# Mutating an antibody Fv against a nuclear transport factor 2 family protein

The target is a nuclear transport factor 2 family protein from Actinomycetota.

Target sequence: MGPIASERDPRITVDAMLQAVNEHQLEKLAASFDADYVNETPSHPERSFRGNAQVKKNWAQIFASIPDVTARVVSSVVDGERAWVELEMSGSKIDGASFLMRGVVIFAVGEDVIRSARFYLEPVEETSGDVDAAVNRVIRSSDRDT

Starting Fv, numbered sequentially along each chain: VH: DVQLQESGPSLVKPSQTLSLTCSVTGDSVTNGLWSWIRKFPGNRLEYMGFVNYAGRAYYNPSLKSRISITRDTSKNQYYLDLNSVTTEDTATYYCANGLMSYWGQGTLVTVSA VL: DIVLTQSPATLSVTPGNSVSLSCRASQSVIWKLHWYQQKSHESPRLLIKYTSELNSGIPSRFSGSGSGTDFTLSINSVETEDFGMYFCQQIHKLSRTFGGGTKLEIK

Backbone model:
């Protein structure tokens, strides 16, 4: 019996998509995603969308604004058809400002296309205070701010 | 397979504009980034700039306003114009794709009175 | 801008031995460094992309390592076809600066 299609390593498809990102090949990048692709951003639900047409639109804007943007896999693990991929994305905006994002994306892959993903990527805040300051911001009430 | 080929004059006079063409086969200039690089006598390489999928160009700051990189999508070509050349612009000029995994053969351009 | 300093300028080696070529950046390029080979009368050939990723068709005796400002190209068991110039390039900034090169020659 031949291998079951769902047992292919999903990172092969994700790595091909990331190569298209790094080569700024917008058509190949968009084609890595299913026509009915589902994009979830659980920490920012209003940013969720469907379809690879929106993927193409989003990345066209990113490439225009950050002409040297590239992505790197920091680490990844496979869970069935899903790839949990820790990513770093970086570049320079056309106004000279740095662009740096880090986080995890969980890609679901089927038949050599990305069918859905959950994005947990955030901008890196390099000067936002230490861990004590961060915890204080999370736990304090607005009454204490006055 | 992607193939790139430079074409243009081999001799340019000082103060003139150096103009080169890169013809691309096996991929579209509307996909990815398309670069110009030059190699000076003495084996020094300089990245000059690129044009992206949308036709917007980005340049090495060292070349400032002397450089223009443009494209013609109907011919699947992109171009280098380098203004106000001097003998210091004598070099072998290469075109290459964005990751520079595919390079043209290079064309020697001499700037001489 | 970012200056890449390659050392040594010339490296003489007997085929079969292993070598390491150094590239040092004047400021961090994180992981955005490429390595190229150029033989006489040929165009540059991409060997290693993004510090350590072997380009398609490149023999596995080539490898890359490093991060930040210090990078190394390693050639395990040098072959006669490996002699030529080697360049590093940063792609972190738009200048996309090349190093000055290392000449690998037969001892």
């Amino acid at each position: 019996m031949g291998p079951i299609a769902s047992e292919r390593d999903p990172r092969i498809t994700v790595d091909a998509m990331l190569q298209a990102v790094n080569e700024h090949q917008l058509e190949k990048l968009a084609a890595s995603f299913d026509a009915d692709y589902v994009n979830e951003t659980p920490s920012h639900p209003e940013r969720s969308f469907r379809g690879n047409a929106q993927v193409k639109k989003n990345w066209a804007q990113i490439f225009a604004s950050i002409p040297d943007v590239t992505a790197r896999v920091v680490s990844s693990v496979v869970d069935g058809e899903r790839a949990w991929v820790e990513l770093e994305m970086s570049g320079s905006k056309i106004d000279g400002a740095s662009f740096l994002m880090r986080g995890v994306v969980i890609f679901a892959v089927g038949e050599d296309v990305i069918r859905s993903a959950r994005f947990y990527l955030e901008p890196v805040e390099e000067t936002s205070g230490d861990v004590d300051a961060a915890v204080n911001r999370v736990i304090r009430s607005s009454d204490r701010d006055t | 397979d992607v193939q790139l080929q430079e074409s243009g004059p081999s001799l340019v006079k000082p103060s003139q504009t150096l103009s080169l063409t890169c013809s691309v086969t096996g991929d579209s200039v509307t996909n990815g980034l398309w670069s110009w690089i030059r190699k000076f006598p003495g084996n020094r390489l300089e990245y000059m700039g690129f044009v992206n999928y949308a036709g917007r160009a980005y340049y090495n700051p060292s070349l400032k306003s002397r450089i223009s990189i443009t494209r013609d999508t109907s011919k699947n070509q992109y171009y280098l114009d380098l203004n106000s050349v001097t003998t210091e612009d004598t070099a072998t000029y290469y075109c290459a794709n964005g990751l520079m995994s595919y390079w043209g053969q290079g064309t020697l351009v001499t700037v001489s009175a | 801008d970012i200056v890449l300093t390659q050392s040594p300028a010339t490296l003489s080696v007997t085929p079969g031995n292993s070598v390491s070529l150094s590239c040092r950046a004047s400021q961090s390029v994180i992981w955005k460094l490429h390595w190229y080979q150029q033989k006489s009368h040929e165009s540059p050939r991409l060997l290693i992309k993004y510090t350590s990723e072997l380009n398609s068709g490149i023999p596995s005796r080539f490898s890359g390592s490093g991060s930040g400002t210090d990078f190394t190209l390693s050639i395990n068991s040098v072959e006669t076809e490996d002699f030529g110039m080697y360049f590093c390039q940063q792609i972190h900034k738009l200048s996309r600066t090349f190093g000055g090169g290392t000449k690998l020659e037969i001892k």

All structures and outcomes here come from comparing computed models, not from measurement.

## Trial 1: Heavy-chain glycine 32 to aspartate

Heavy-chain Gly32, in CDR-H1, forms a backbone-to-backbone hydrogen bond with target His24. In a word, the prediction for mutating it to aspartate is worse.

The variant cannot be placed reliably on the target, so its contacts are unknown. A charged group may be costly to strip of water here, especially near target Glu23. The starting design remains the running best.

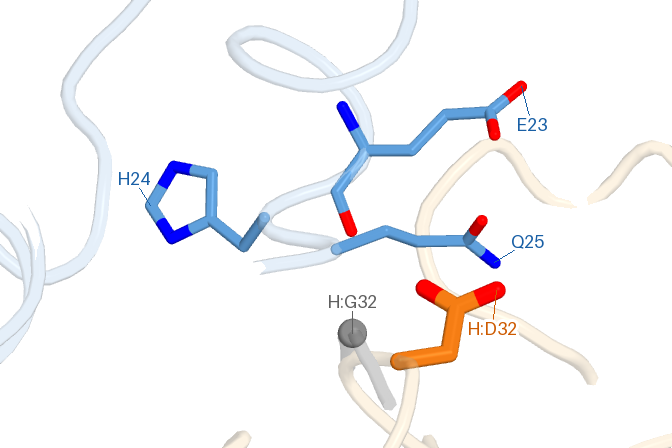
Heavy-chain glycine 32 to aspartate is laid onto the earlier pose, with the old residue gray, the new one orange and target Glu23, His24 and Gln25 blue. In every panel, a dashed line is a polar contact in that particular model; the discussion ignores those that don't recur across predictions.

## Trial 2: Heavy-chain glycine 32 to threonine

The same glycine, the backbone partner of target His24, now becomes threonine. The binder carrying this mutation underperforms the running best in predicted binding.

Again no dependable pose emerges. Threonine is uncharged, so charge alone cannot explain both results; polar groups in general may sit poorly here. Gly32 stays.

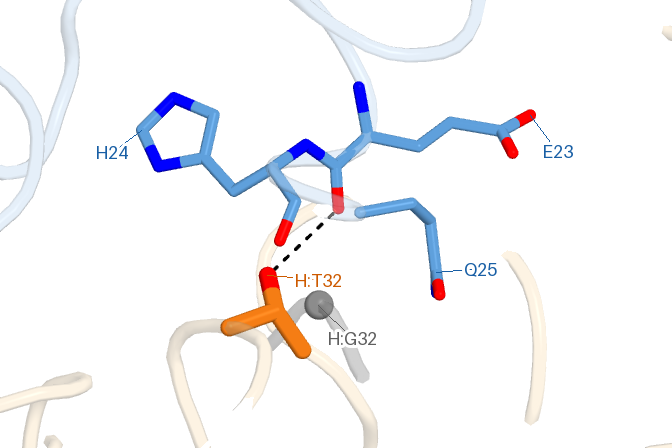
Heavy-chain glycine 32 to threonine is shown with target Glu23, His24 and Gln25.

## Trial 3: Heavy-chain leucine 33 to glutamine

Heavy-chain Leu33, next along CDR-H1, rests against target His24. Against the running best, the glutamine variant wins on predicted affinity.

Gln33 still lies against His24, and adds hydrogen bonds to it and to the backbone of target Pro67. Elsewhere, heavy-chain Phe50 loses its packing with target Pro67, as does heavy-chain Tyr53 with target Leu26. The amide probably outweighs these losses by satisfying polar groups that leucine cannot bond with. Gln33 is carried forward.

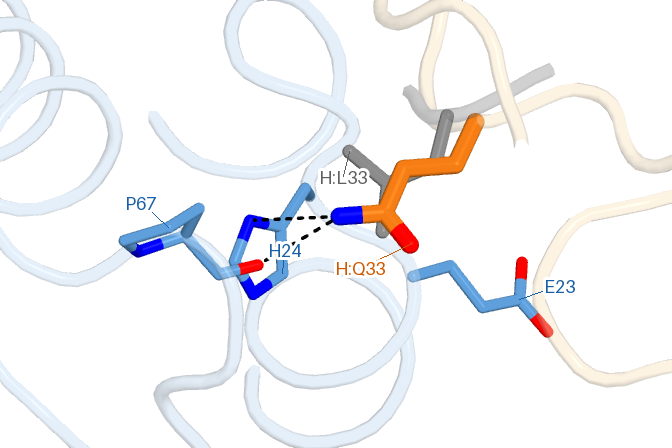
Heavy-chain leucine 33 to glutamine is shown with target Glu23, His24 and Pro67.

## Trial 4: Mutations in CDR-H1 and CDR-L2

This trial combines heavy-chain aspartate 27 to alanine, heavy-chain glycine 32 to tyrosine and light-chain tyrosine 50 to phenylalanine. Asp27 hydrogen-bonds to target Gln25, Gly32 bonds to the backbone of target His24, and Tyr50 leans on target Asn22. With these mutations, predicted affinity falls sharply.

The modelled complex is too uncertain to read. Removing a hydrogen-bonding group or adding a bulky ring could each upset CDR-H1, but no one mutation can be blamed. None is kept.

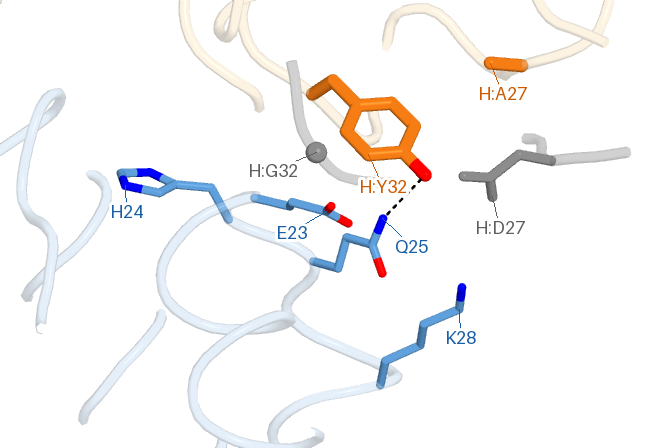
Heavy-chain glycine 32 to tyrosine and aspartate 27 to alanine are shown with target Glu23, His24, Gln25 and Lys28.

## Trial 5: Heavy-chain aspartate 27 to glycine

Heavy-chain Asp27, the CDR-H1 partner of target Gln25, now changes alone. Against the running best, the glycine variant likely loses on binding, by a wide computed margin.

No trustworthy pose is found. Glycine removes the side chain and also frees the backbone, so a looser loop may matter as much as the missing hydrogen bond, or more. Asp27 stays.

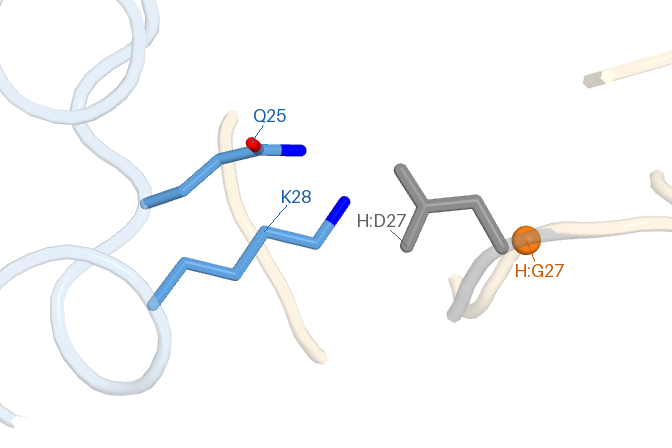
Heavy-chain aspartate 27 to glycine is laid onto the earlier pose beside target Gln25 and Lys28.

## Trial 6: Heavy-chain arginine 56 to glutamine

Heavy-chain Arg56, in CDR-H2, has no consistent contact with the target. Summed up in a word, the predicted effect of glutamine is neutral.

Gln56 settles against target Ala64. This contact with a small residue probably buries too little surface to matter, and the positive charge appears dispensable. The running best keeps Arg56.

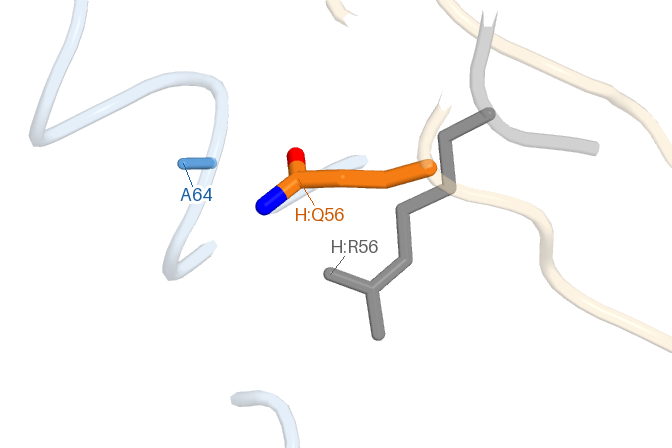
Heavy-chain arginine 56 to glutamine is shown with target Ala64.

## Trial 7: Heavy-chain leucine 99 to valine

Heavy-chain Leu99, in CDR-H3, sits against target Glu23. The binder carrying valine here matches the running best in modelled binding.

Val99 keeps that contact. Heavy-chain Phe50 and Tyr53 regain their packing with target Pro67 and Leu26, and heavy-chain Tyr58 picks up a hydrogen bond to the backbone of target Ala64, though these additions bring no net benefit. Either aliphatic side chain seems sufficient. The mutation is not adopted.

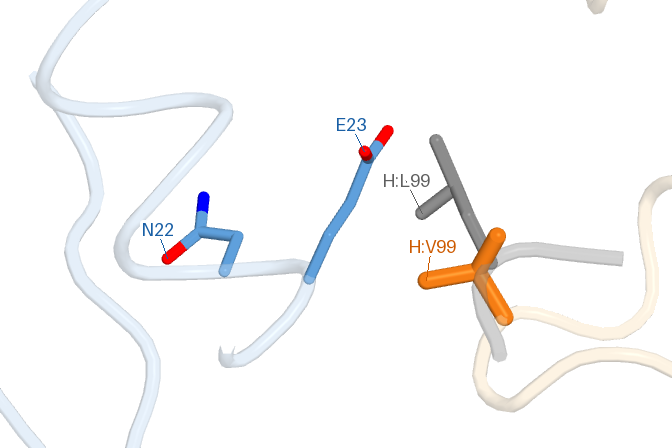
Heavy-chain leucine 99 to valine is shown with target Asn22 and Glu23.

## Trial 8: Light-chain lysine 93 to tyrosine

Light-chain Lys93, in CDR-L3, only grazes target Ser92. Against the running best, the tyrosine variant loses heavily on predicted affinity.

The variant has no well-defined placement, and so faint an original contact does not explain so large a loss. A rigid ring may disturb the loop, or the lysine's charge may help at a distance. Lys93 stays.

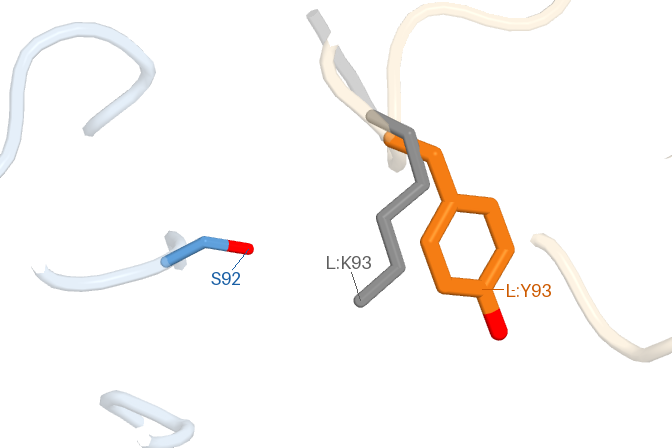
Light-chain lysine 93 to tyrosine is shown with target Ser92.

## Trial 9: Heavy-chain glycine 32 to valine

Heavy-chain Gly32 still bonds to the backbone of target His24, now with Gln33 as its neighbour. When it becomes valine, predicted affinity holds steady.

Val32 merely brushes target Gln25. Heavy-chain Asp27 loses its bond to that residue, and light-chain Trp31 its packing with target Glu88. In exchange, heavy-chain Phe50 meets target Pro67 and heavy-chain Asn52 bonds to the backbone of target Ala64.

The interface apparently can shift around a nonpolar side chain. Threonine is similar in shape but was tested beside Leu33, so either polarity or the neighbour could explain the difference. Gly32 stays.

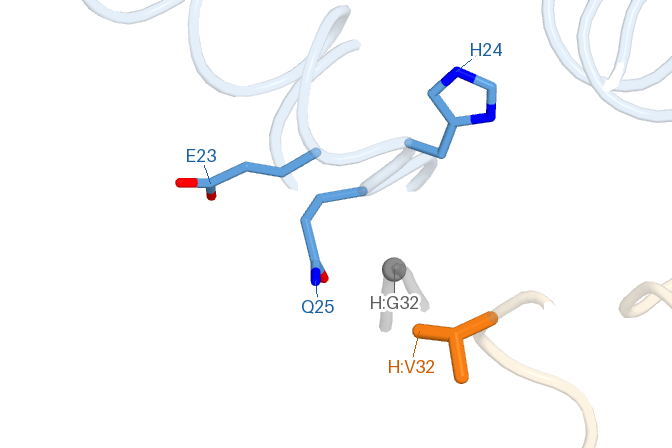
Heavy-chain glycine 32 to valine is shown with target Glu23, His24 and Gln25.

## Trial 10: Light-chain leucine 94 to serine

Light-chain Leu94, in CDR-L3, lies against target Asp68. Compared with the running best, serine is expected to lose on binding, and by a lot.

The prediction offers no reliable contacts. Leucine probably covers surface that a small polar side chain leaves open, since even a charged target residue has carbon atoms to pack against. Leu94 stays.

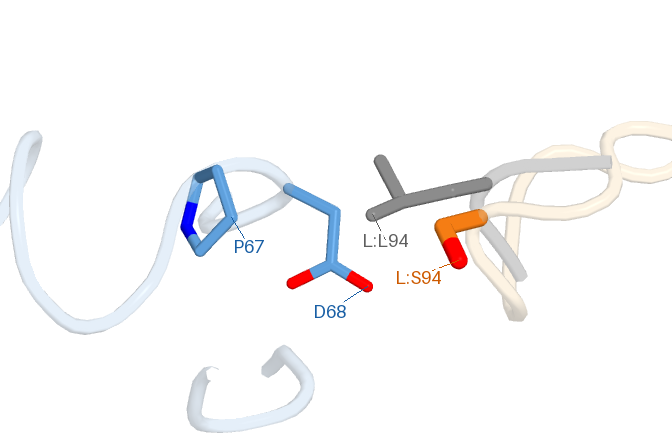
Light-chain leucine 94 to serine is shown with target Pro67 and Asp68.

## Trial 11: Light-chain tyrosine 50 to glutamine

Light-chain Tyr50, in CDR-L2, rests on target Asn22. The one-word prediction for glutamine here is better.

Gln50 hydrogen-bonds to target Thr70 and the backbone of target Ala71, while light-chain Lys32 gains a bond to the backbone of target Asp68. Thr70 and Ala71 lie in a strand, whose polar groups a flexible amide can probably reach more easily than a ring can. Gln50 joins heavy-chain Gln33 in the running best.

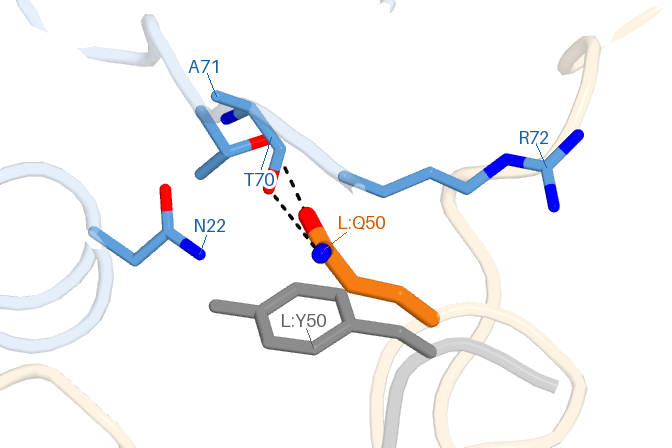
Light-chain tyrosine 50 to glutamine is shown with target Asn22, Thr70, Ala71 and Arg72.

## Trial 12: Light-chain serine 52 to aspartate

Light-chain Ser52, in CDR-L2, makes no lasting target contact. Carrying aspartate instead, the binder is predicted to match the running best.

Asp52 just reaches target Arg72. The charges are complementary, but such a glancing approach presumably adds little. The running best is unchanged.

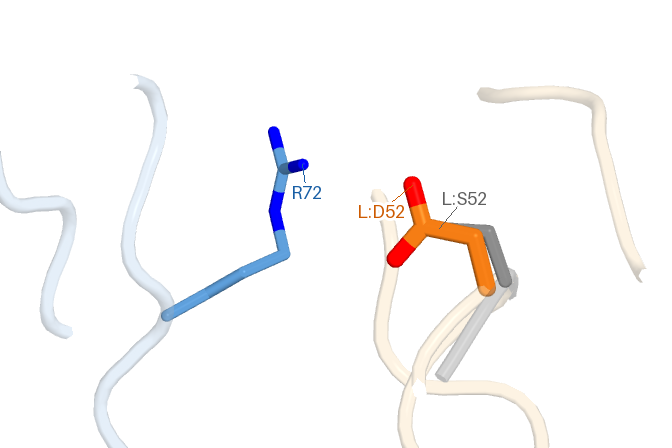
Light-chain serine 52 to aspartate is shown with target Arg72.

## Trial 13: Mutations in CDR-H1, CDR-H2 and CDR-L2

The mutations are heavy-chain asparagine 31 to threonine, heavy-chain phenylalanine 50 to tryptophan and light-chain glutamine 50 to asparagine. In the running best, Asn31 skims target Gln25, Phe50 again lies against target Pro67, and Gln50 bonds to target Thr70 and Ala71. The variant loses by a large margin on predicted affinity.

Its position on the target is unresolved. Asparagine may be too short to reach the strand, or tryptophan too large beside Pro67, but the effects cannot be separated. All three are dropped.

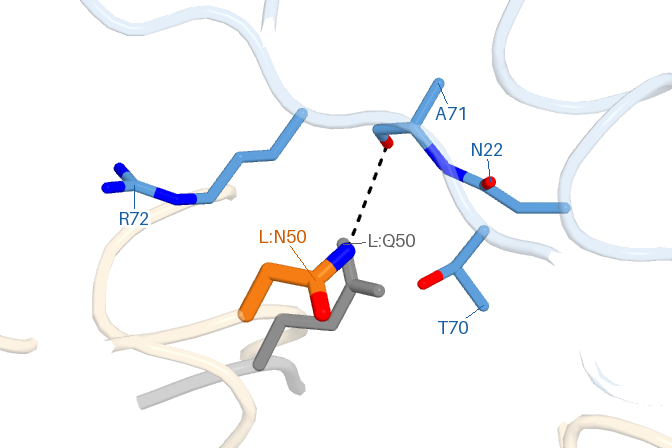
Light-chain glutamine 50 to asparagine is shown with target Asn22, Thr70, Ala71 and Arg72.

## Trial 14: Mutations in CDR-L2 and CDR-L3

The light chain takes glutamine 50 to tyrosine, isoleucine 91 to methionine and histidine 92 to glycine. Gln50 bonds to target Thr70 and Ala71, Ile91 lightly contacts target Asp68 and Thr70, and the His92 backbone bonds to target Ser92. Through these changes, computed affinity holds steady.

Tyr50 only brushes target Asn22 and Thr70, Met91 has no stable contact, and Gly92 grazes target Asp68 and Ser92. Light-chain Lys32 loses its bond to target Asp68, while light-chain Trp31 gains packing with target Thr70. The contacts do not readily explain the tie, though the CDR-L3 mutations may offset the return to tyrosine. The variant is not adopted.

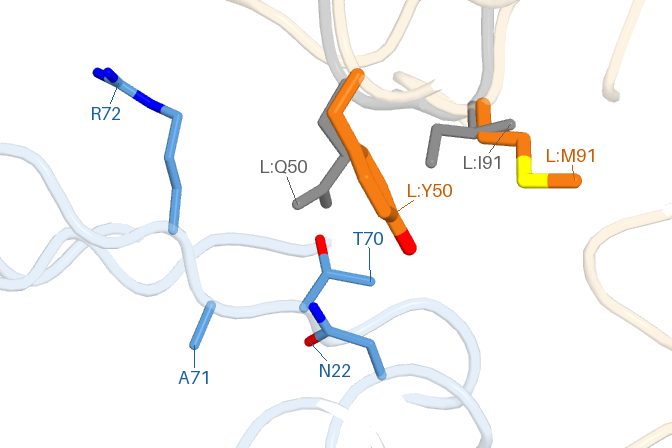
Light-chain glutamine 50 to tyrosine and isoleucine 91 to methionine are shown with target Asn22, Thr70, Ala71 and Arg72.

## Trial 15: Mutations in CDR-H2, CDR-L1 and CDR-L3

Heavy-chain phenylalanine 50 to asparagine comes with light-chain isoleucine 30 to alanine and light-chain isoleucine 91 to leucine. Phe50 covers target Pro67, Ile30 skims target Ser90 and Leu100, and Ile91 skims target Asp68 and Thr70. Against the running best, the combination is expected to lose heavily on binding.

No credible pose results. Two of the mutations remove nonpolar surface, which may weaken packing or loop support, but individual contributions are unknown. None is kept.

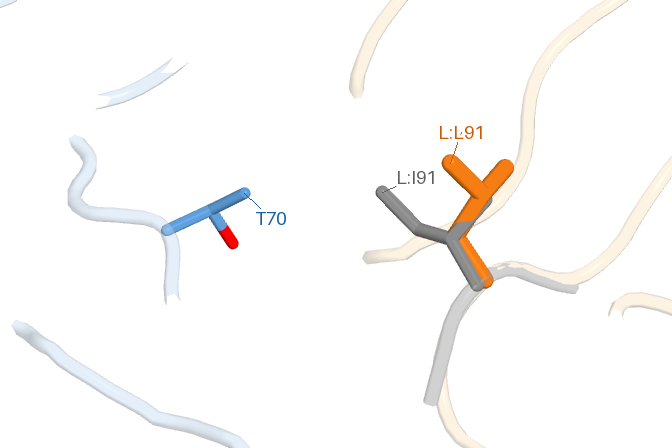
Light-chain isoleucine 91 to leucine is shown with target Thr70.

## Trial 16: Mutations in CDR-H3, CDR-L2 and CDR-L3

This trial joins heavy-chain leucine 99 to valine, light-chain serine 52 to aspartate and light-chain histidine 92 to glycine. Leu99 rests against target Glu23, Ser52 has no consistent partner, and the His92 backbone bonds to target Ser92. In a word, the predicted result is better.

Val99 keeps the Glu23 contact, Gly92 keeps the backbone bond, and Asp52 now forms a salt bridge with target Arg72. The smaller side chains may let the binder settle so that these charges pair. However, Val99 and Asp52 each tie alone and Gly92 is never isolated, so the credit belongs to the combination. All three are carried forward.

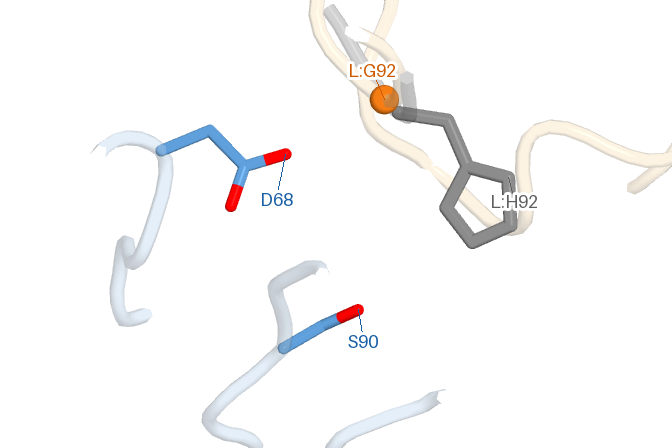
Light-chain histidine 92 to glycine is shown with target Asp68 and Ser90.

## The best design

The overall best comes from trial 16: VH: DVQLQESGPSLVKPSQTLSLTCSVTGDSVTNGQWSWIRKFPGNRLEYMGFVNYAGRAYYNPSLKSRISITRDTSKNQYYLDLNSVTTEDTATYYCANGVMSYWGQGTLVTVSA VL: DIVLTQSPATLSVTPGNSVSLSCRASQSVIWKLHWYQQKSHESPRLLIKQTDELNSGIPSRFSGSGSGTDFTLSINSVETEDFGMYFCQQIGKLSRTFGGGTKLEIK

It differs from the start by heavy-chain Gln33 and Val99 and light-chain Gln50, Asp52 and Gly92. Its predicted binding is far better than the starting design's, with moderate confidence in the modelled interface.

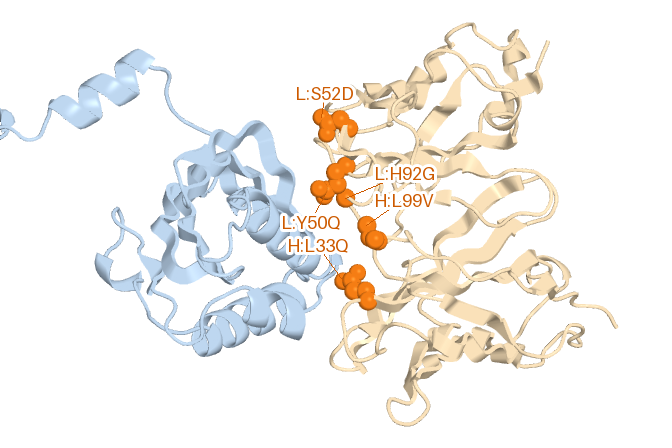
The final complex shows the target pale blue, the binder pale orange and the side chains that differ from the start as orange spheres.

## What this target wants from a binder

The predictions favor glutamine at heavy-chain 33, bonding to target His24 and the Pro67 backbone, and at light-chain 50, bonding to target Thr70 and the Ala71 backbone. In both places, a flexible amide replaces a side chain that only packed. They also favor aspartate at light-chain 52, opposite target Arg72, when accompanied by heavy-chain Val99 and light-chain Gly92.

Aromatic residues supply much of the modelled packing: heavy-chain Phe50 and Tyr58 at target Pro67, heavy-chain Tyr53 at target Leu26 and Phe63, and light-chain Trp31 across target Ala71, Arg72, Glu88 and Ser90. Light-chain Lys32 hydrogen-bonds to target Asp68, Thr70 and Ser90. None of these binder residues is mutated alone, so their importance is inferred from contacts.

The predictions further favor keeping heavy-chain Asp27, light-chain Lys93 and light-chain Leu94, where glycine, tyrosine and serine, respectively, bring large losses. At heavy-chain 32, they favor glycine, tolerate valine beside Gln33, and argue against aspartate and threonine.